Q: The target is a DUF4754 domain-containing protein, with this sequence: MKKAYAVLINELLQQYHYKKENLNSAIATAEAVRQLSLNDYAFRLSIGMEGLASVARAAGDDVSADALESLVSLCNCGEIPSPVSLEHFSA

The starting antibody Fv, numbered sequentially along each chain, is: VH: QITLKESGPTLVKPTQTLTLTCTVSGFSLMLYIINWIRQPPGKALEWLGVIFATDEKLYNAAFMSRLTITKDNSKNQVVLTMNNMDPVDTATYYCARTDLEFDGMFFDYWGQGTLVTVSS VL: DIQMTQSPSSLSASVGDRVTITCKASQDISDQLAWYQQKPGKAPKLLIYDASNRFTGVPDRFSGSGYGTDFTFTISSLQPEDIATYFCQQYYSLPFTFGQGTKLEIK

In silico complex, binder last:
Amino acid sequence: MKKAYAVLINELLQQYHYKKENLNSAIATAEAVRQLSLNDYAFRLSIGMEGLASVARAAGDDVSADALESLVSLCNCGEIPSPVSLEHFSA
Amino acid sequence: QITLKESGPTLVKPTQTLTLTCTVSGFSLMLYIINWIRQPPGKALEWLGVIFATDEKLYNAAFMSRLTITKDNSKNQVVLTMNNMDPVDTATYYCARTDLEFDGMFFDYWGQGTLVTVSS
Amino acid sequence: DIQMTQSPSSLSASVGDRVTITCKASQDISDQLAWYQQKPGKAPKLLIYDASNRFTGVPDRFSGSGYGTDFTFTISSLQPEDIATYFCQQYYSLPFTFGQGTKLEIK
Repeated sequence: MKKAYAVLINELLQQYHYKKENLNSAIATAEAVRQLSLNDYAFRLSIGMEGLASVARAAGDDVSADALESLVSLCNCGEIPSPVSLEHFSA
Repeated sequence: QITLKESGPTLVKPTQTLTLTCTVSGFSLMLYIINWIRQPPGKALEWLGVIFATDEKLYNAAFMSRLTITKDNSKNQVVLTMNNMDPVDTATYYCARTDLEFDGMFFDYWGQGTLVTVSS
Repeated sequence: DIQMTQSPSSLSASVGDRVTITCKASQDISDQLAWYQQKPGKAPKLLIYDASNRFTGVPDRFSGSGYGTDFTFTISSLQPEDIATYFCQQYYSLPFTFGQGTKLEIK
């Protein structure tokens, strides 16, 4: 995956984890509201990743698109990864 | 120009089913949450329920047995269905948006409301 | 259900006056309280969220404070366009509930 996509994915992952920590540390949110709010945050993340995969595919960057689609599949299984180091990604 | 607008019948007979449509503009129902709220004449507002961007729903227990909220993202519409209407259900009905960026179930934009009268 | 009780139910004040409206919750709701303005025949508008945060575009004369059960909404200098009903809403627990409203009029 190109570094530009990794930067954007890390921004989406940071937003998700920030919202998750805010909801988990909230003094008083009904458990049903908390759980459905987390589901909506994960849904927003999935939409963003799918959009980036589509952009990469349209640009002919099938390597990045395949990697992004694999992340979408992982997230849809309930495995939301932490943001990753950018030093290991190509430009 | 975030807008919400309620539409549907203004007069319903007792025992009939109410169907109201909230049409939204300026934002996506795939990203935002829509609530239904009503105000009986001279009384406090009552929260009825919410539909999340994922289509998941929460209802006020007092109305849960007769209340259904659905949506169609492609039409920008959220639909309230309330069965077995009674004269005490006479109220102004609102749809209202929640933005989860604020981490709270408060309502940043409201429709202008529609008065529904339940009478013989 | 959490009951929200507003005081006063109606209020008459002069332009330039400081106006104070209170909202009391029947149990601790932390800071999970919003304030709305509704003018006759118009949609409600969000003014304050999380007890004290002004929503985008809300003039500085509107403010809120409180934590737990006792909350205060203040207009520091009343303007003619502030004629409305003001109400609070708790979002601490289901069902979300509202105060009965305070009708504000200009003398």

A: Every structure and outcome here comes from a computational prediction, not from a measurement.

Q: The first trial combines heavy-chain A53Y and L100T with light-chain L94M. True or false: this variant is predicted to bind less tightly than the start.

A: True, so the start remains the incumbent, the best design so far. There, heavy-chain A53 meets target D40 and F43, heavy-chain L100 lies against target S37, D40 and Y41, and light-chain L94 touches target A30 and V33. The variant cannot be placed reliably on the target, and no single replacement can be blamed.

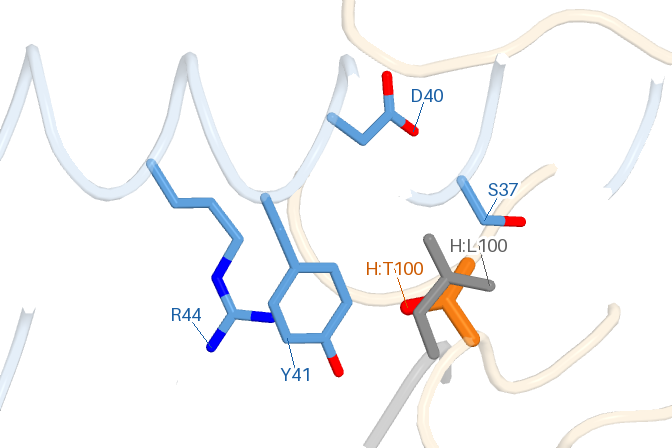
Heavy-chain L100T, with the old side chain gray, the new one orange, and target S37, D40, Y41 and R44 blue. Here and below, any dashes link polar atoms that lie close in one sampled model; only those that persist from model to model count as bonds in the text.

Q: Is the interaction likely to be reinforced by heavy-chain A53M?

A: Yes, likely reinforced, and this variant becomes the incumbent. This CDR-H2 position keeps its backbone hydrogen bond to target D40 and its contact with target F43, and now also packs against D40. The longer, flexible side chain may fill space that alanine leaves empty. That apparently outweighs the losses: heavy-chain L31's hydrogen bond to target R44, and heavy-chain T54's contact with target N39 and side-chain bond to D40.

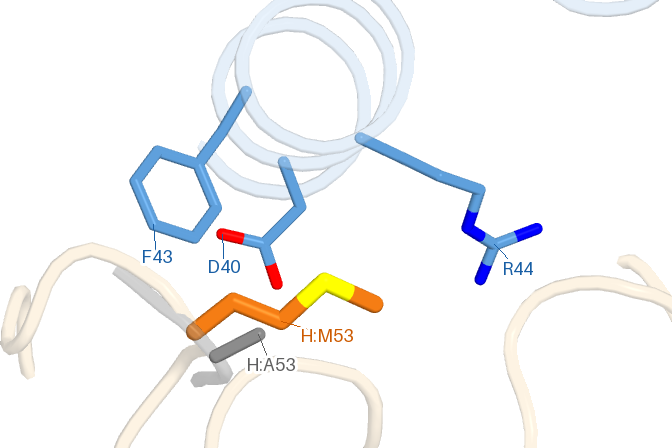
Heavy-chain A53M beside target D40, F43 and R44.

Q: Should I expect heavy-chain L100Y to leave binding intact, or change it?

A: Expect a change for the worse. In CDR-H3, leucine rests on target S37, D40 and Y41, with a backbone hydrogen bond to Y41. Tyrosine trades all that for packing and a hydrogen bond with target R44, while heavy-chain E101 loses its salt bridges to target K19 and R44. The ring may be too large for leucine's niche.

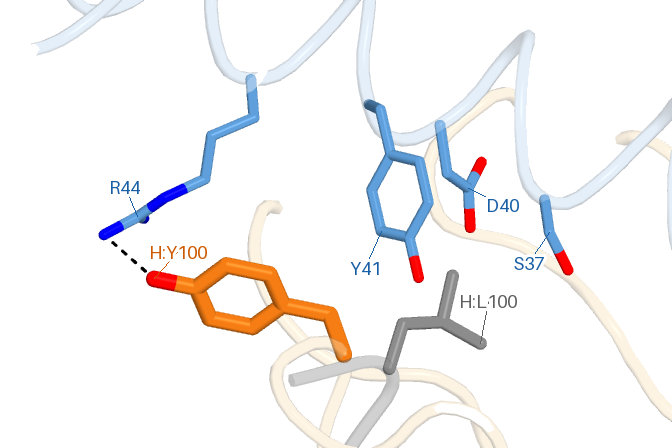
Heavy-chain L100Y beside target S37, D40, Y41 and R44.

Q: True or false: heavy-chain L58D and L100N with light-chain Y91D give weaker predicted binding than the incumbent.

A: True, far weaker, with no dependable bound arrangement. Heavy-chain L58 normally covers target A32, V33 and L36, a nonpolar patch that should suit a charged aspartate poorly. Heavy-chain position 100 also turns polar, while light-chain Y91 has no consistent target contact to lose. The trial cannot separate their effects.

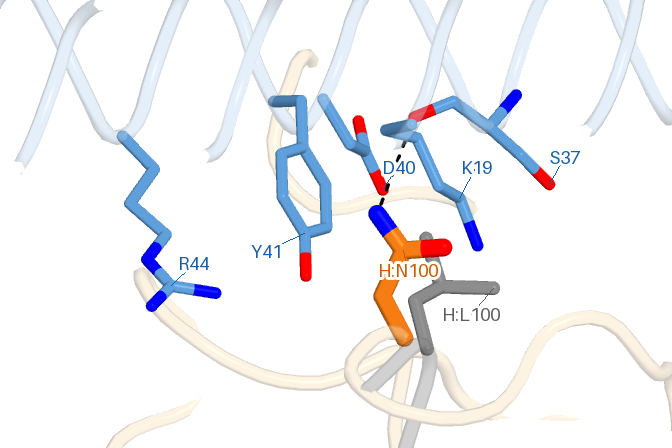
Heavy-chain L100N beside target K19, S37, D40, Y41 and R44.

Q: Is heavy-chain T54W likely to reinforce the interaction?

A: No, it is likely to undermine it severely. This CDR-H2 threonine sits against target F43 and hydrogen bonds through its backbone to target D40. Tryptophan probably cannot fit where the loop approaches the helix so closely, though the modelled complex is too uncertain to show a clash.

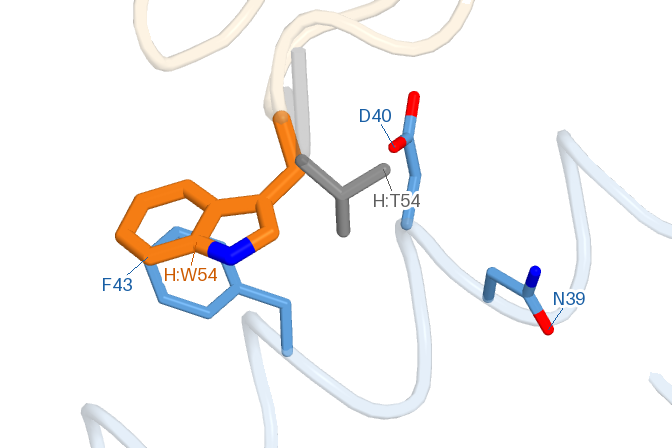
Heavy-chain T54W beside target N39, D40 and F43.

Q: Would light-chain Y92N leave binding intact, or change it?

A: It is predicted to leave it intact, and the incumbent stays. Both side chains touch target A28 from CDR-L3, and asparagine adds a hydrogen bond to that residue's backbone. Elsewhere, heavy-chain D103 gains packing against target K19, and heavy-chain F52 loses target S37. The new bond may merely replace one to water.

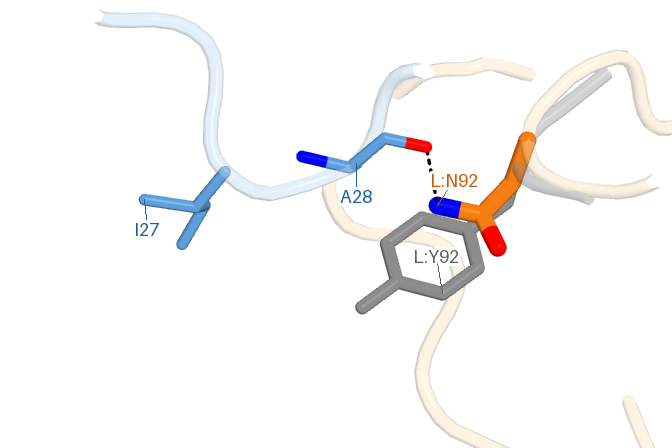
Light-chain Y92N beside target I27 and A28.

Q: True or false: the heavy-chain L100H variant is expected to bind less tightly than the incumbent.

A: False; predicted binding is roughly equal, and leucine stays. Histidine still lies against target S37, D40 and Y41, although the backbone hydrogen bond to Y41 disappears. So do heavy-chain F52's contact with target S37 and heavy-chain E101's salt bridge to target K19. This suggests that filling the niche matters more than keeping that hydrogen bond.

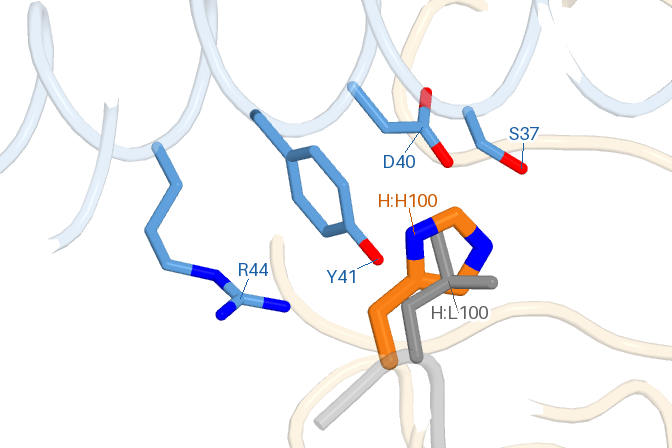
Heavy-chain L100H beside target S37, D40, Y41 and R44.

Q: Is the interaction likely to be reinforced by heavy-chain M30I?

A: Yes, likely reinforced, and it joins heavy-chain A53M in the incumbent. Methionine and isoleucine both contact target F43 from CDR-H1, and the only other difference is that heavy-chain F52 loses target S37. The contacts therefore do not explain the gain. Possibly the branched, less flexible side chain gives up less freedom when it settles against the ring.

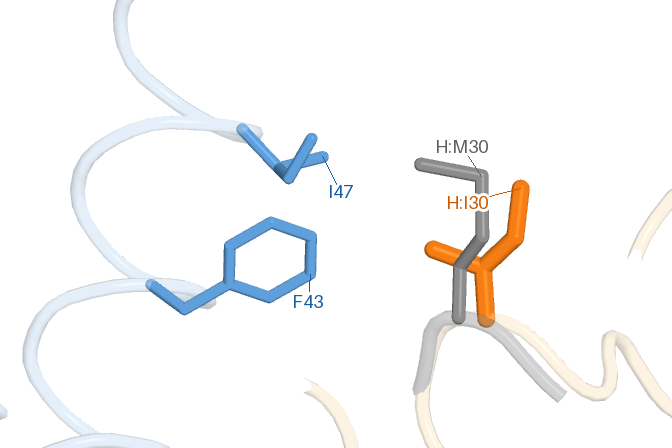
Heavy-chain M30I beside target F43 and I47.

Q: Should I expect heavy-chain L100V to preserve binding, or change it?

A: Expect it to weaken binding. Valine keeps target S37 and Y41 but no longer reaches D40, and its backbone hydrogen bond moves from target Y41 to K19. Heavy-chain I33 gains contact with target D40, and heavy-chain M53 and D99 with target R44. However, heavy-chain E56, E101 and D103 lose polar links to target N39, K19 and Y41, respectively. The shorter side chain seems to shift the interface into a poorer fit.

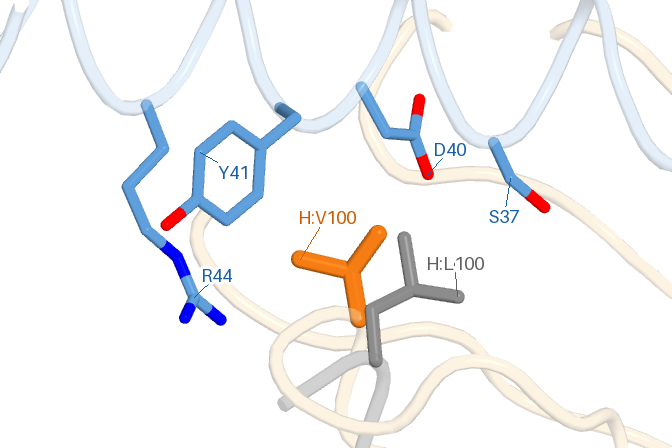
Heavy-chain L100V beside target S37, D40, Y41 and R44.

Q: True or false: heavy-chain I33A lowers predicted affinity relative to the incumbent.

A: True, and by a large margin. This CDR-H1 isoleucine only grazes target D40, so direct contact hardly accounts for the drop, and the variant yields no trustworthy complex to inspect. Its bulk may support the neighbouring binding loops in a way alanine cannot.

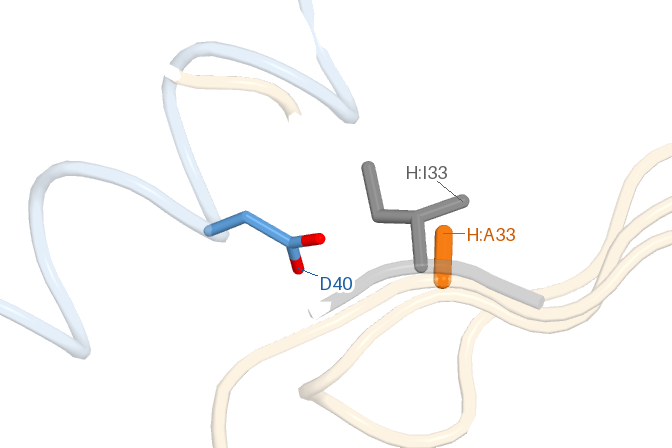
Heavy-chain I33A beside target D40.

Q: Is light-chain L94Y likely to strengthen the interaction?

A: No, it likely undermines it. Leucine in CDR-L3 nestles against target A30 and V33, whereas tyrosine touches A30 and A32. Exchanging a valine contact for one with a smaller alanine plausibly buries less nonpolar surface, and the flat ring may match this spot less well.

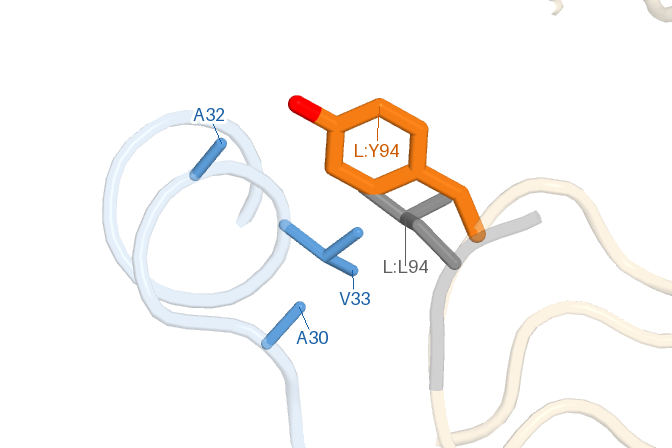
Light-chain L94Y beside target A30, A32 and V33.

Q: Should I expect heavy-chain T54Y to leave binding intact, or alter it?

A: Expect a large change for the worse. Threonine offers a backbone hydrogen bond to target D40 and contact with target F43, while with tyrosine no convincing binding position emerges. Together with the tryptophan result, this suggests too little room for a large aromatic ring.

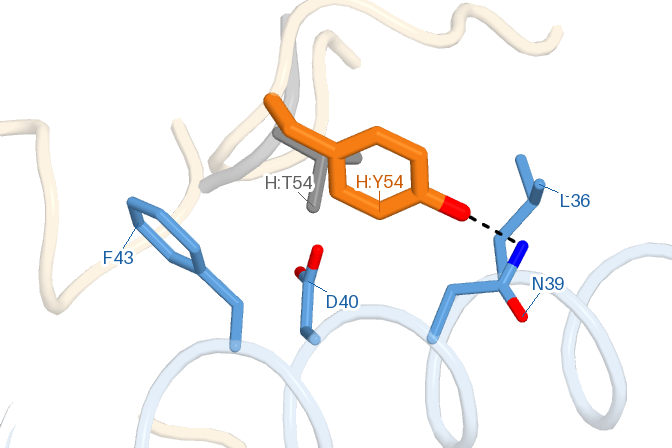
Heavy-chain T54Y beside target L36, N39, D40 and F43.

Q: True or false: heavy-chain S28R and D55G with light-chain Q32R give weaker predicted binding than the incumbent.

A: False; predicted binding is tighter, and all three are carried forward. Neither heavy-chain position contacts the target consistently, before or after. Light-chain R32 just brushes target T29, where glutamine has no stable contact, and heavy-chain L31 gains packing against target I47. Glycine might relax CDR-H2, or the added positive charge might help, but the contacts explain little and no replacement can be credited alone.

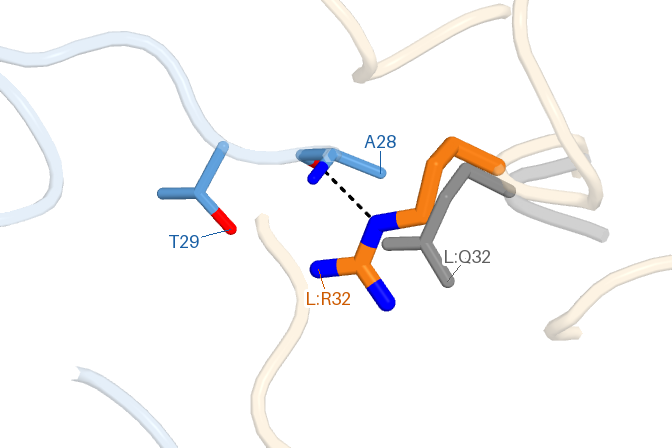
Light-chain Q32R beside target A28 and T29.

Q: Is the interaction likely to be reinforced by light-chain Y92L?

A: No, likely left as is, so tyrosine stays. In this incumbent it only skims the target loop from I27 to A30. Leucine packs against target A28 and forms a backbone-to-backbone hydrogen bond with target A30. As with asparagine, a new bond brings no clear benefit, suggesting a tolerant position at the rim.

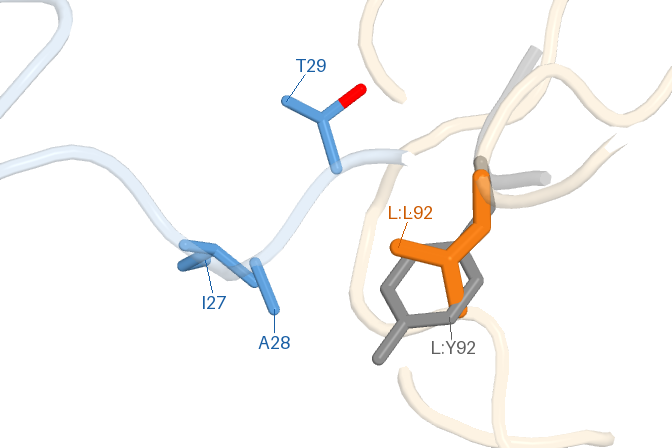
Light-chain Y92L beside target I27, A28 and T29.

Q: Should I expect heavy-chain I30L and L100S with light-chain L94F to leave binding intact, or change it?

A: Expect much weaker binding, so the incumbent stands. Heavy-chain L30 keeps target F43 and adds I47, but heavy-chain S100 abandons target S37, D40 and Y41 for a hydrogen bond to R44. Light-chain F94 loses target V33 and scarcely reaches A30. Heavy-chain L58 also loses target A32 and L36, and heavy-chain D103 its salt bridge to target K19. The lost packing echoes earlier trials, though the blame cannot be divided.

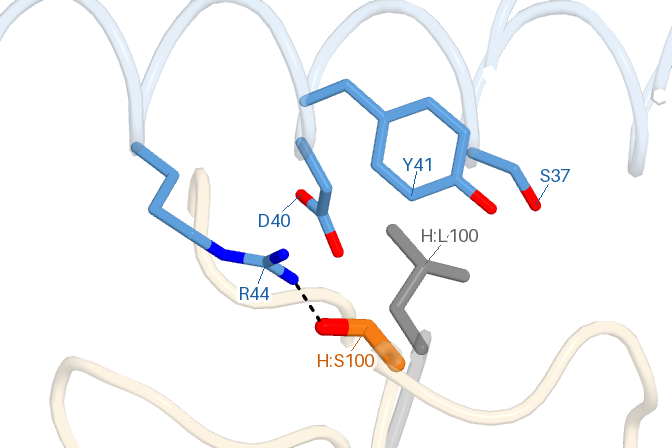
Heavy-chain L100S beside target S37, D40, Y41 and R44.

Q: Which design ranks best overall?

A: The one with heavy-chain S28R, M30I, A53M and D55G and light-chain Q32R. It is predicted to bind far better than the start, with a confidently modelled interface.

Its sequence is: VH: QITLKESGPTLVKPTQTLTLTCTVSGFRLILYIINWIRQPPGKALEWLGVIFMTGEKLYNAAFMSRLTITKDNSKNQVVLTMNNMDPVDTATYYCARTDLEFDGMFFDYWGQGTLVTVSS VL: DIQMTQSPSSLSASVGDRVTITCKASQDISDRLAWYQQKPGKAPKLLIYDASNRFTGVPDRFSGSGYGTDFTFTISSLQPEDIATYFCQQYYSLPFTFGQGTKLEIK

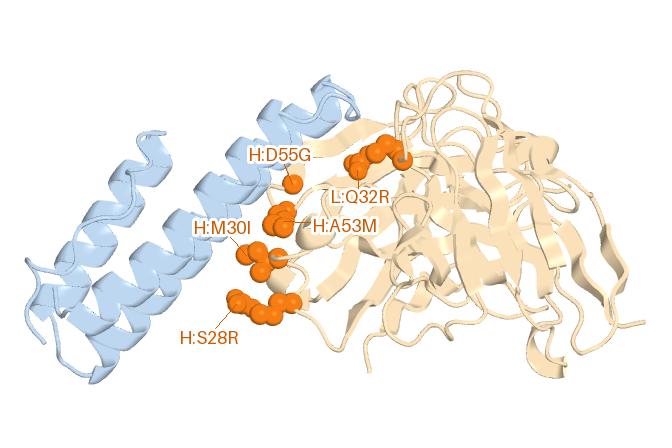
The whole final complex, with the target pale blue, the binder pale orange, and side chains that differ from the start as orange spheres.

Q: What does this target want from a binder?

A: The predictions favor medium-sized, mostly nonpolar side chains along its helical face. Heavy-chain I30 and M53 meet target F43, and heavy-chain L31 meets target I47. Heavy-chain F52, L58 and M105, with light-chain L94, cover the patch around target V33 and L36. Heavy-chain position 100 does best spanning target S37, D40 and Y41, as leucine and histidine do.

Polar contacts flank this packing, although no trial replaces the residues making them. Heavy-chain E101 pairs with target K19 and R44, heavy-chain D103 with target K19 and Y41, and heavy-chain E56 with target N39.

The predictions disfavor large aromatics in place of heavy-chain T54, tyrosine or valine at heavy-chain 100, and tyrosine at light-chain 94. Small polar residues at heavy-chain 100 are suspect, but appear only in combinations. Light-chain 92 tolerates the replacements tried, whereas heavy-chain I33 seems to need its bulk despite making so little contact.